Q: The target is bacterial adenosylcobinamide kinase: MKSSKFKVQSSKKDPQPSPRDSRLIFVTGGCRSGKSKYALKLAESMNGRKLYLATGEPFDEEMAERIKKHKKERGNNWTTIEEPINVIDAVKKNKRCDVILLDCLTLWISNLLMKDSRLKKIIVNLISTCKHSKANIIIVSNEVGLGIVPDNELARKFRDIIGLANQRIAAASDDVYFVVSGIPLKIK

The starting minibinder is: SELEVMEEARRVLLRSLRTGDAEGAIRAMDELVAEWERDNGRPFSPQGKLAIAAFQYIARYNQ

A model of the two together, with the target as the first chain:
Amino acid sequence: MKSSKFKVQSSKKDPQPSPRDSRLIFVTGGCRSGKSKYALKLAESMNGRKLYLATGEPFDEEMAERIKKHKKERGNNWTTIEEPINVIDAVKKNKRCDVILLDCLTLWISNLLMKDSRLKKIIVNLISTCKHSKANIIIVSNEVGLGIVPDNELARKFRDIIGLANQRIAAASDDVYFVVSGIPLKIK
Amino acid sequence: SELEVMEEARRVLLRSLRTGDAEGAIRAMDELVAEWERDNGRPFSPQGKLAIAAFQYIARYNQ
Repeated sequence: MKSSKFKVQSSKKDPQPSPRDSRLIFVTGGCRSGKSKYALKLAESMNGRKLYLATGEPFDEEMAERIKKHKKERGNNWTTIEEPINVIDAVKKNKRCDVILLDCLTLWISNLLMKDSRLKKIIVNLISTCKHSKANIIIVSNEVGLGIVPDNELARKFRDIIGLANQRIAAASDDVYFVVSGIPLKIK
Repeated sequence: SELEVMEEARRVLLRSLRTGDAEGAIRAMDELVAEWERDNGRPFSPQGKLAIAAFQYIARYNQ
């Protein structure tokens, strides 16, 4: 009997006629780990309408090409939105999506820094919004704890900000993947 | 304004993520801040400095 969980779901826990539970999935990894490629693969394995929610430009032409290709496979089920700031509103507004791929948390947080925003409150609100969404939501973020420690104080402060945000998202997520050298390791 | 500097710095960052030229991006961001400080006769705000450092970290980390 496995002991990786502290509770075991029984067959009598499936109340009818409730909708199927959606999941919050966190995908993290270092520079050039393949984390976004794996997150896209996860999203494509799910049925329904898909939103690619980019907090910057598509970060490479290969990713953009894969999104275009898979539109044809799924009857144009992908929508792409570029939203550097108002990510929470974008999640709320896209209620008809069955899968949302947020790429990425790291860049989103950096976009928010100039606004003197309360980052902890914003992360808590993102988590709440994602947990109340009927969509499966995949969040991509950089792992920053295994890289070279920066030689300046402000870079170290930003690294700490991302590390704490990653911890909050991971704790709230149903599944967590650490992608290393293109290979996903499920760590939650 | 500092927000205008940040908008240009963001464009520099995003270009560097396509091209791989992190050091060029870092220098360009430093120059944007320096020009603003010359024009305004005062240092960039602490929040602005943190925001620039975040963009420079991302540029370097994605190399």

All structures and binding effects here are computed, and would need experiments to confirm them.

Would swapping the starting binder for the I58L variant improve our hit?

A: No, it is a predicted setback. In binder helix 3, I58 packs against target T106, L107 and F158, while leucine reaches only the last two. Isoleucine's branching may fit this patch better, and I58 stays.

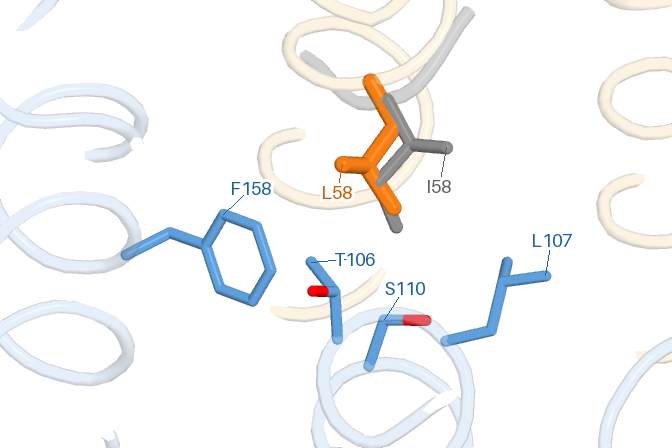
I58L is shown beside target T106, L107, S110 and F158, with the old side chain gray, the new one orange and target residues blue. The close-ups each come from a single predicted structure, whose polar contacts are dashed; the description keeps to bonds found in a majority of the models.

Q: Is N62M an upgrade?

A: Yes, a predicted upgrade. Binder N62, in the terminal loop, only grazes target C31 and N142. Methionine settles against target T106, N142 and V144, although binder I58 loses its T106 contact. The longer, nonpolar side chain probably fills space that asparagine leaves open. N62M joins the parent sequence.

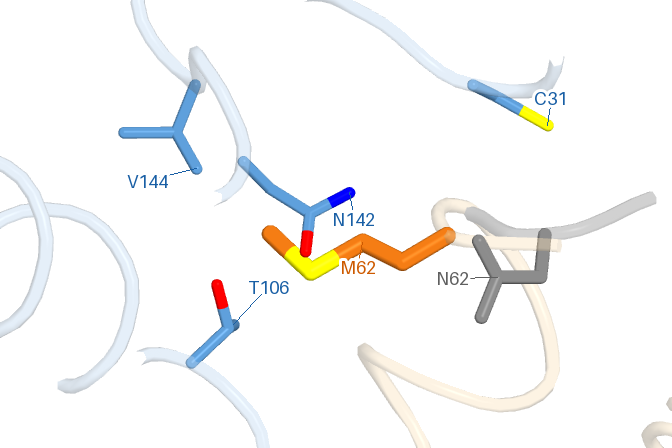
N62M is shown with target C31, T106, N142 and V144.

Q: Would you expect R15E to destabilise the complex?

A: No, predicted stability stays about the same. Neither side chain at this helix 1 position has a lasting contact with the target, which may be why reversing the charge matters little. Binder I58 regains target T106, without evident benefit. The parent sequence keeps R15.

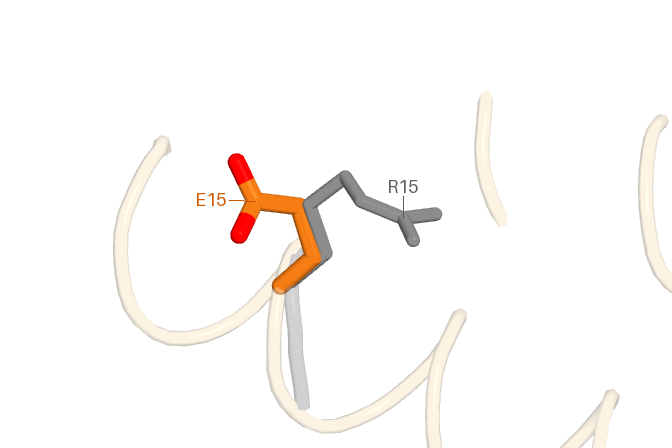
R15E is shown with no target residue close enough to draw.

Q: Would a variant with M6Q, L17A and Q47Y bind less well than the parent sequence?

A: Yes, it is predicted to bind less well. In helix 1, binder Q6 still meets target M114, and A17 still meets target F59. In helix 3, binder Q47 hydrogen-bonds to the backbone of target L113, whereas tyrosine merely brushes target S117.

Elsewhere, binder R10 and F55 gain target M114 and binder A51 gains target L113, while binder L14 loses target G56. The missing hydrogen bond may contribute, but this trial cannot separate the three mutations. None is kept.

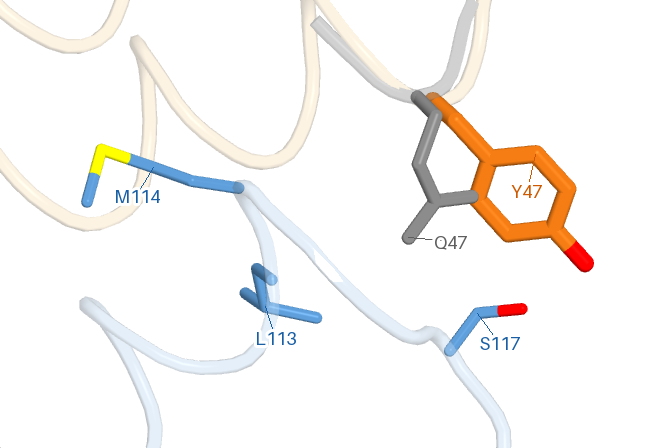
Q47Y is shown with target L113, M114 and S117.

Q: Would switching to the A54G variant improve our hit?

A: Yes, it is a predicted improvement. Binder A54 in helix 3 rests on target F158, which glycine hardly reaches. However, binder Q47, A51 and F55 gain contacts with target D116, L113 and M114, respectively, while binder L3 loses M114. Glycine usually costs helix stability, but removing the methyl group may let this helix settle differently against the target. A54G is carried forward.

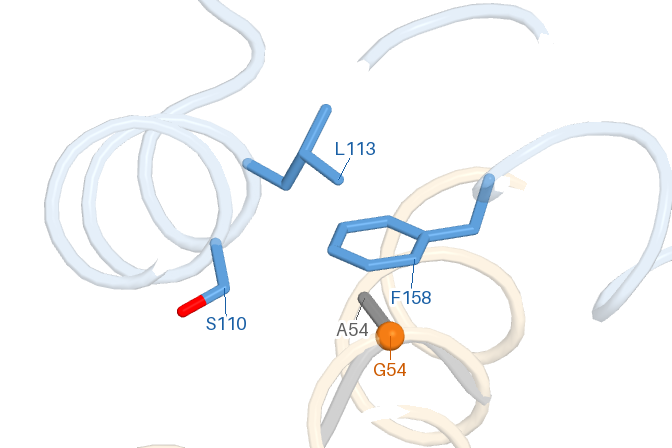
A54G is shown with target S110, L113 and F158.

Q: Is L50V an upgrade?

A: No, it is a large predicted downgrade. Binder L50 in helix 3 lies against both target L113 and K157, and valine retains only K157. It is probably too short to span the two, and it also suits a helix less well. L50 stays.

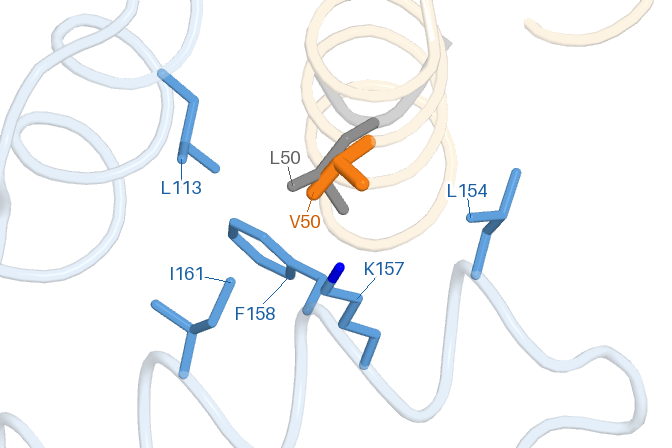
L50V is shown with target L113, L154, K157, F158 and I161.

Q: Would you expect R10H to destabilise the complex?

A: Yes, the modelled complex is likely destabilised. Binder R10 in helix 1 touches target P84 and M114 and hydrogen-bonds to target N111. Histidine preserves the bond and the M114 contact but loses P84, suggesting that arginine's reach is useful. The parent sequence is unchanged.

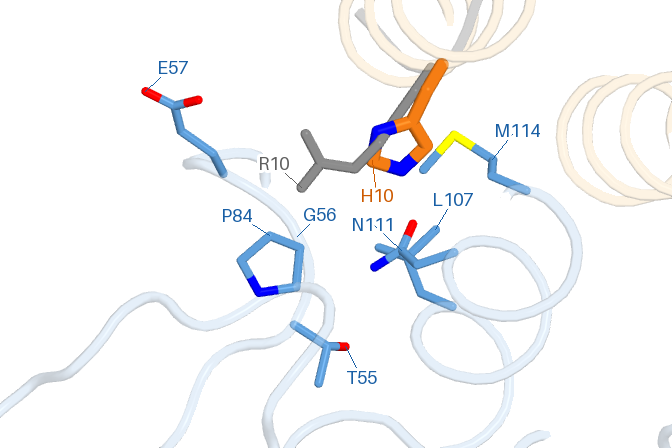
R10H is shown with target residues including P84, N111 and M114.

Q: Would combining E4D, M6L and G54A make the binder hold less well?

A: No, it is predicted to bind better. Binder position 4 in helix 1 makes no persistent target contact with either side chain. Binder L6 sits against target M114, as methionine does, and restoring A54 recovers the packing against target F158. Leucine may fit M114 more snugly, but this trial alone cannot assign the credit. All three mutations enter the parent sequence.

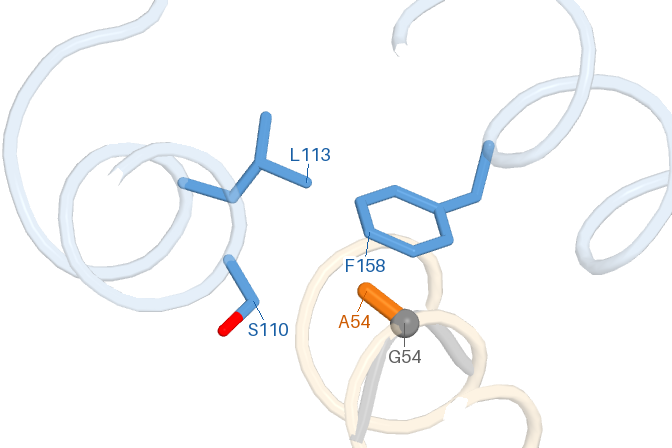
G54A is shown with target S110, L113 and F158.

Q: Would replacing the parent sequence with the Y57E variant improve our hit?

A: No, the prediction is a lateral change. Binder Y57 in helix 3 lies against target P150, F158 and R159. Glutamate keeps F158 and forms a salt bridge with R159, but gives up P150. Binder Y61 also loses P150, and binder M62 loses target T106. The charge pairing plausibly offsets the lost packing. Y57 is retained.

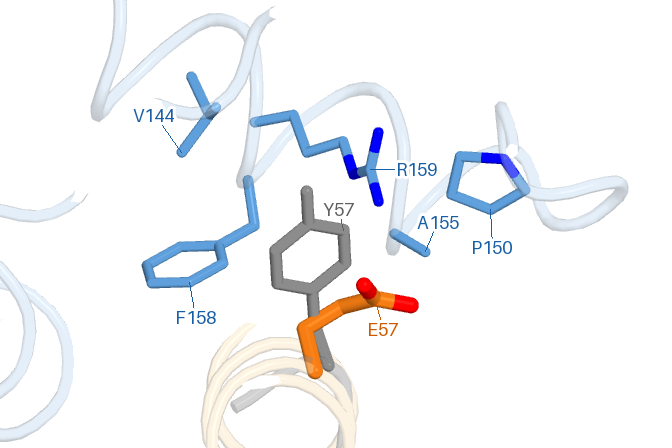
Y57E is shown with target V144, P150, A155, F158 and R159.

Q: Is the combination of R10Y, Q47D and F55L an upgrade?

A: No, it is a steep predicted downgrade. Binder Y10 maintains arginine's contact with target M114. Binder D47 loses the hydrogen bond to the target L113 backbone and puts a negative charge near target D116. In helix 3, binder F55 presses on target S110 and M114, which leucine only skims, and binder M62 loses target V144. Both charge repulsion and thinner packing could hurt, though neither is isolated. None of these mutations is kept.

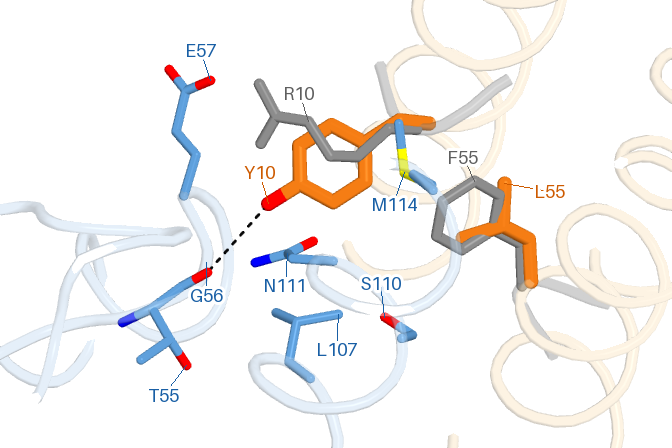
R10Y and F55L are shown with target residues including S110, N111 and M114.

Q: Would you expect E7R, A54I and I58T together to destabilise the complex?

A: Yes, severe destabilisation is predicted. In the parent sequence, binder E7 in helix 1 touches target M114, A54 touches target F158, and I58 covers target T106, L107 and F158. The variant cannot be placed reliably on the target, so its contacts are unknown. Crowding at 54, added polarity at 58 and charge reversal at 7 are only possible explanations. The parent sequence stands.

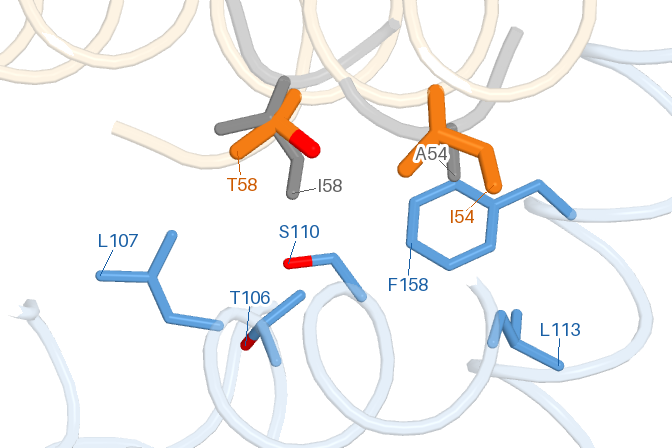
A54I and I58T are shown with target T106, L107, S110, L113 and F158.

Q: Would the Q47W variant bind less well than the parent sequence?

A: Yes, weaker binding is expected. Tryptophan lies against target L113 and D116 but lacks glutamine's hydrogen bond to the L113 backbone. A broad aromatic surface apparently does not make up for that polar interaction, so Q47 stays.

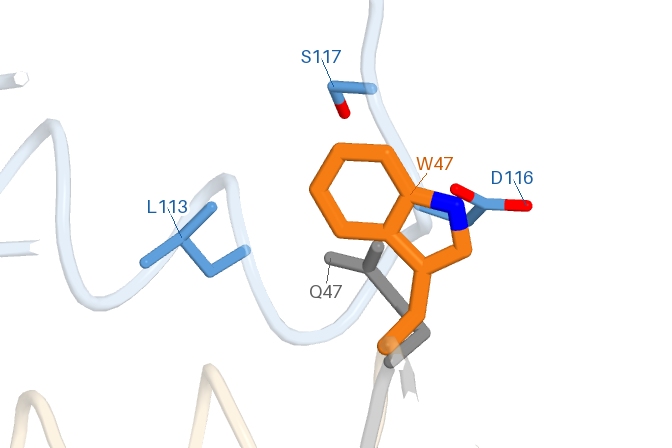
Q47W is shown with target L113, D116 and S117.

Q: Would moving to the L6M variant improve our hit?

A: No, it is a major predicted setback. Both side chains touch target M114, but with methionine, binder R10 and F55 lose their contacts with it. Binder L3 gains M114 and binder L50 gains target L154, evidently without compensating. This reversal isolates position 6 and supports leucine's contribution to the earlier triple mutation. Its more compact shape may help its neighbours gather around M114. L6 is kept.

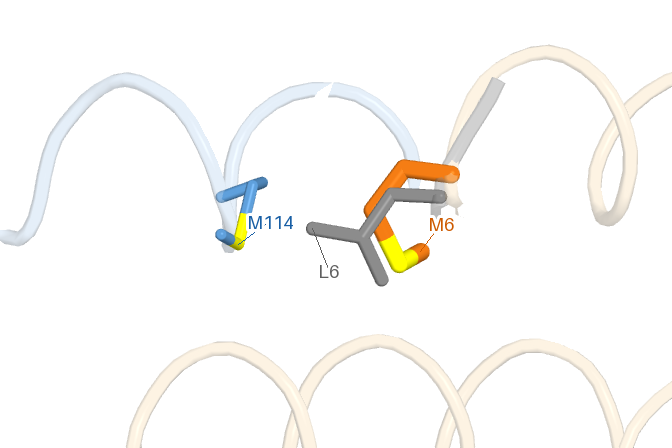
L6M is shown with target M114.

Q: Is R10L an upgrade?

A: No, it is a large computed downgrade. In this parent sequence, binder R10 rests on target M114, and so does leucine. The only contact lost is between binder L3 and target K115, so the contacts do not readily explain the size of the drop. R10 stays.

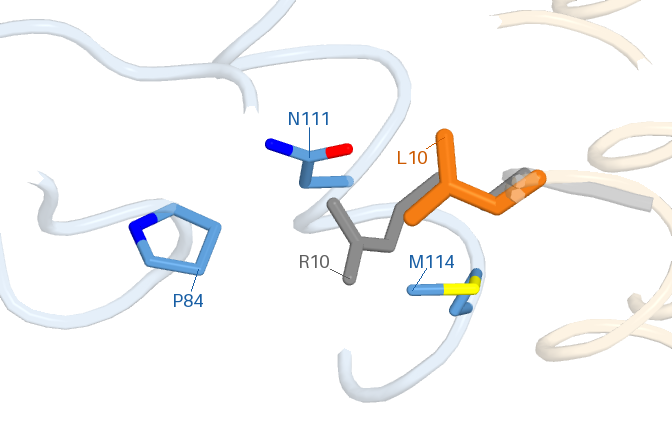
R10L is shown with target P84, N111 and M114.

Q: Would you expect L50I, A54Y and M62I to destabilise the complex?

A: Yes, the prediction is strong destabilisation. In the parent sequence, binder L50 spans target L113 and K157, A54 meets target F158, and M62 reaches target T106, N142 and V144. No dependable bound arrangement emerges for the variant. Tyrosine may be too large at 54, but either isoleucine could also be responsible. All three mutations are dropped.

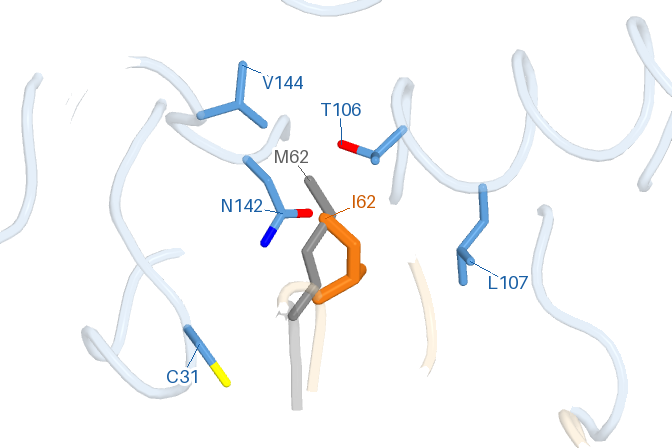
M62I is shown with target C31, T106, L107, N142 and V144.

Q: Would the Y57I variant bind less well than the parent sequence?

A: Yes, its predicted binding is weaker. Isoleucine keeps tyrosine's contacts with target P150 and F158 but trades target R159 for A155. Binder Q63 gains a backbone-to-backbone hydrogen bond with target R32, while binder L3, Y61 and M62 lose target K115, P150 and T106, respectively. Tyrosine and glutamate both engage R159 and fare similarly, so reaching that residue may matter. Y57 stays.

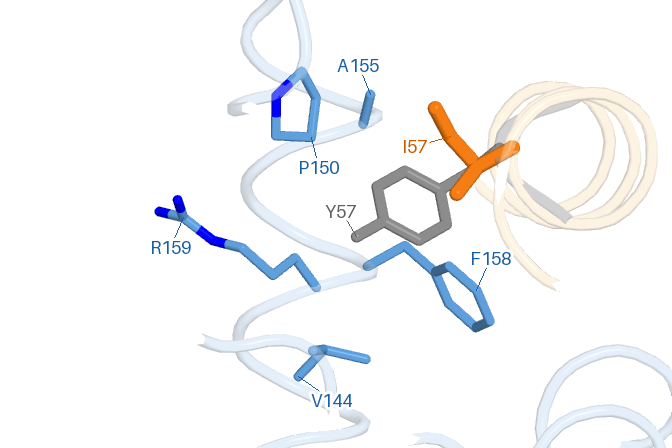
Y57I is shown with target V144, P150, A155, F158 and R159.

Q: Which design comes out best overall?

A: The one carrying E4D, M6L and N62M, with position 54 back at alanine. It is predicted to bind far better than the start, and its interface is modelled with confidence.

Its sequence is: SELDVLEEARRVLLRSLRTGDAEGAIRAMDELVAEWERDNGRPFSPQGKLAIAAFQYIARYMQ

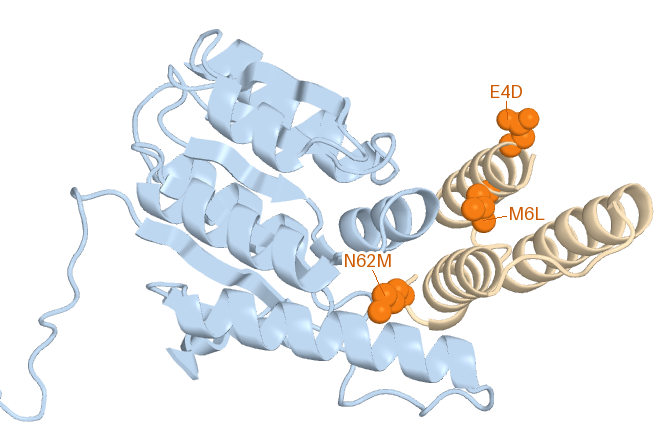
The whole final complex is shown with the target pale blue, the binder pale orange and the side chains changed by E4D, M6L and N62M as orange spheres.

Q: What does this target want from a binder?

A: The predictions favor a largely nonpolar face on helix 3: binder L50 across target L113 and K157, F55 against target S110 and M114, and I58 over target T106, L107 and F158. Binder position 54, also facing F158, does well with alanine or glycine. In helix 1 they favor leucine at 6 and arginine at 10, both beside target M114, and in the terminal loop, methionine at 62 reaching target T106, N142 and V144.

They also favor glutamine at binder position 47, bonded to the target L113 backbone, and tyrosine or glutamate at binder position 57, engaging target R159.

They disfavor shortening binder L50 to valine, returning L6 to methionine, and replacing R10 with histidine or leucine, as well as Q47W, Y57I and I58L. Bulk at binder position 54 and negative charge near target D116 also look risky, though that evidence comes only from combined mutations.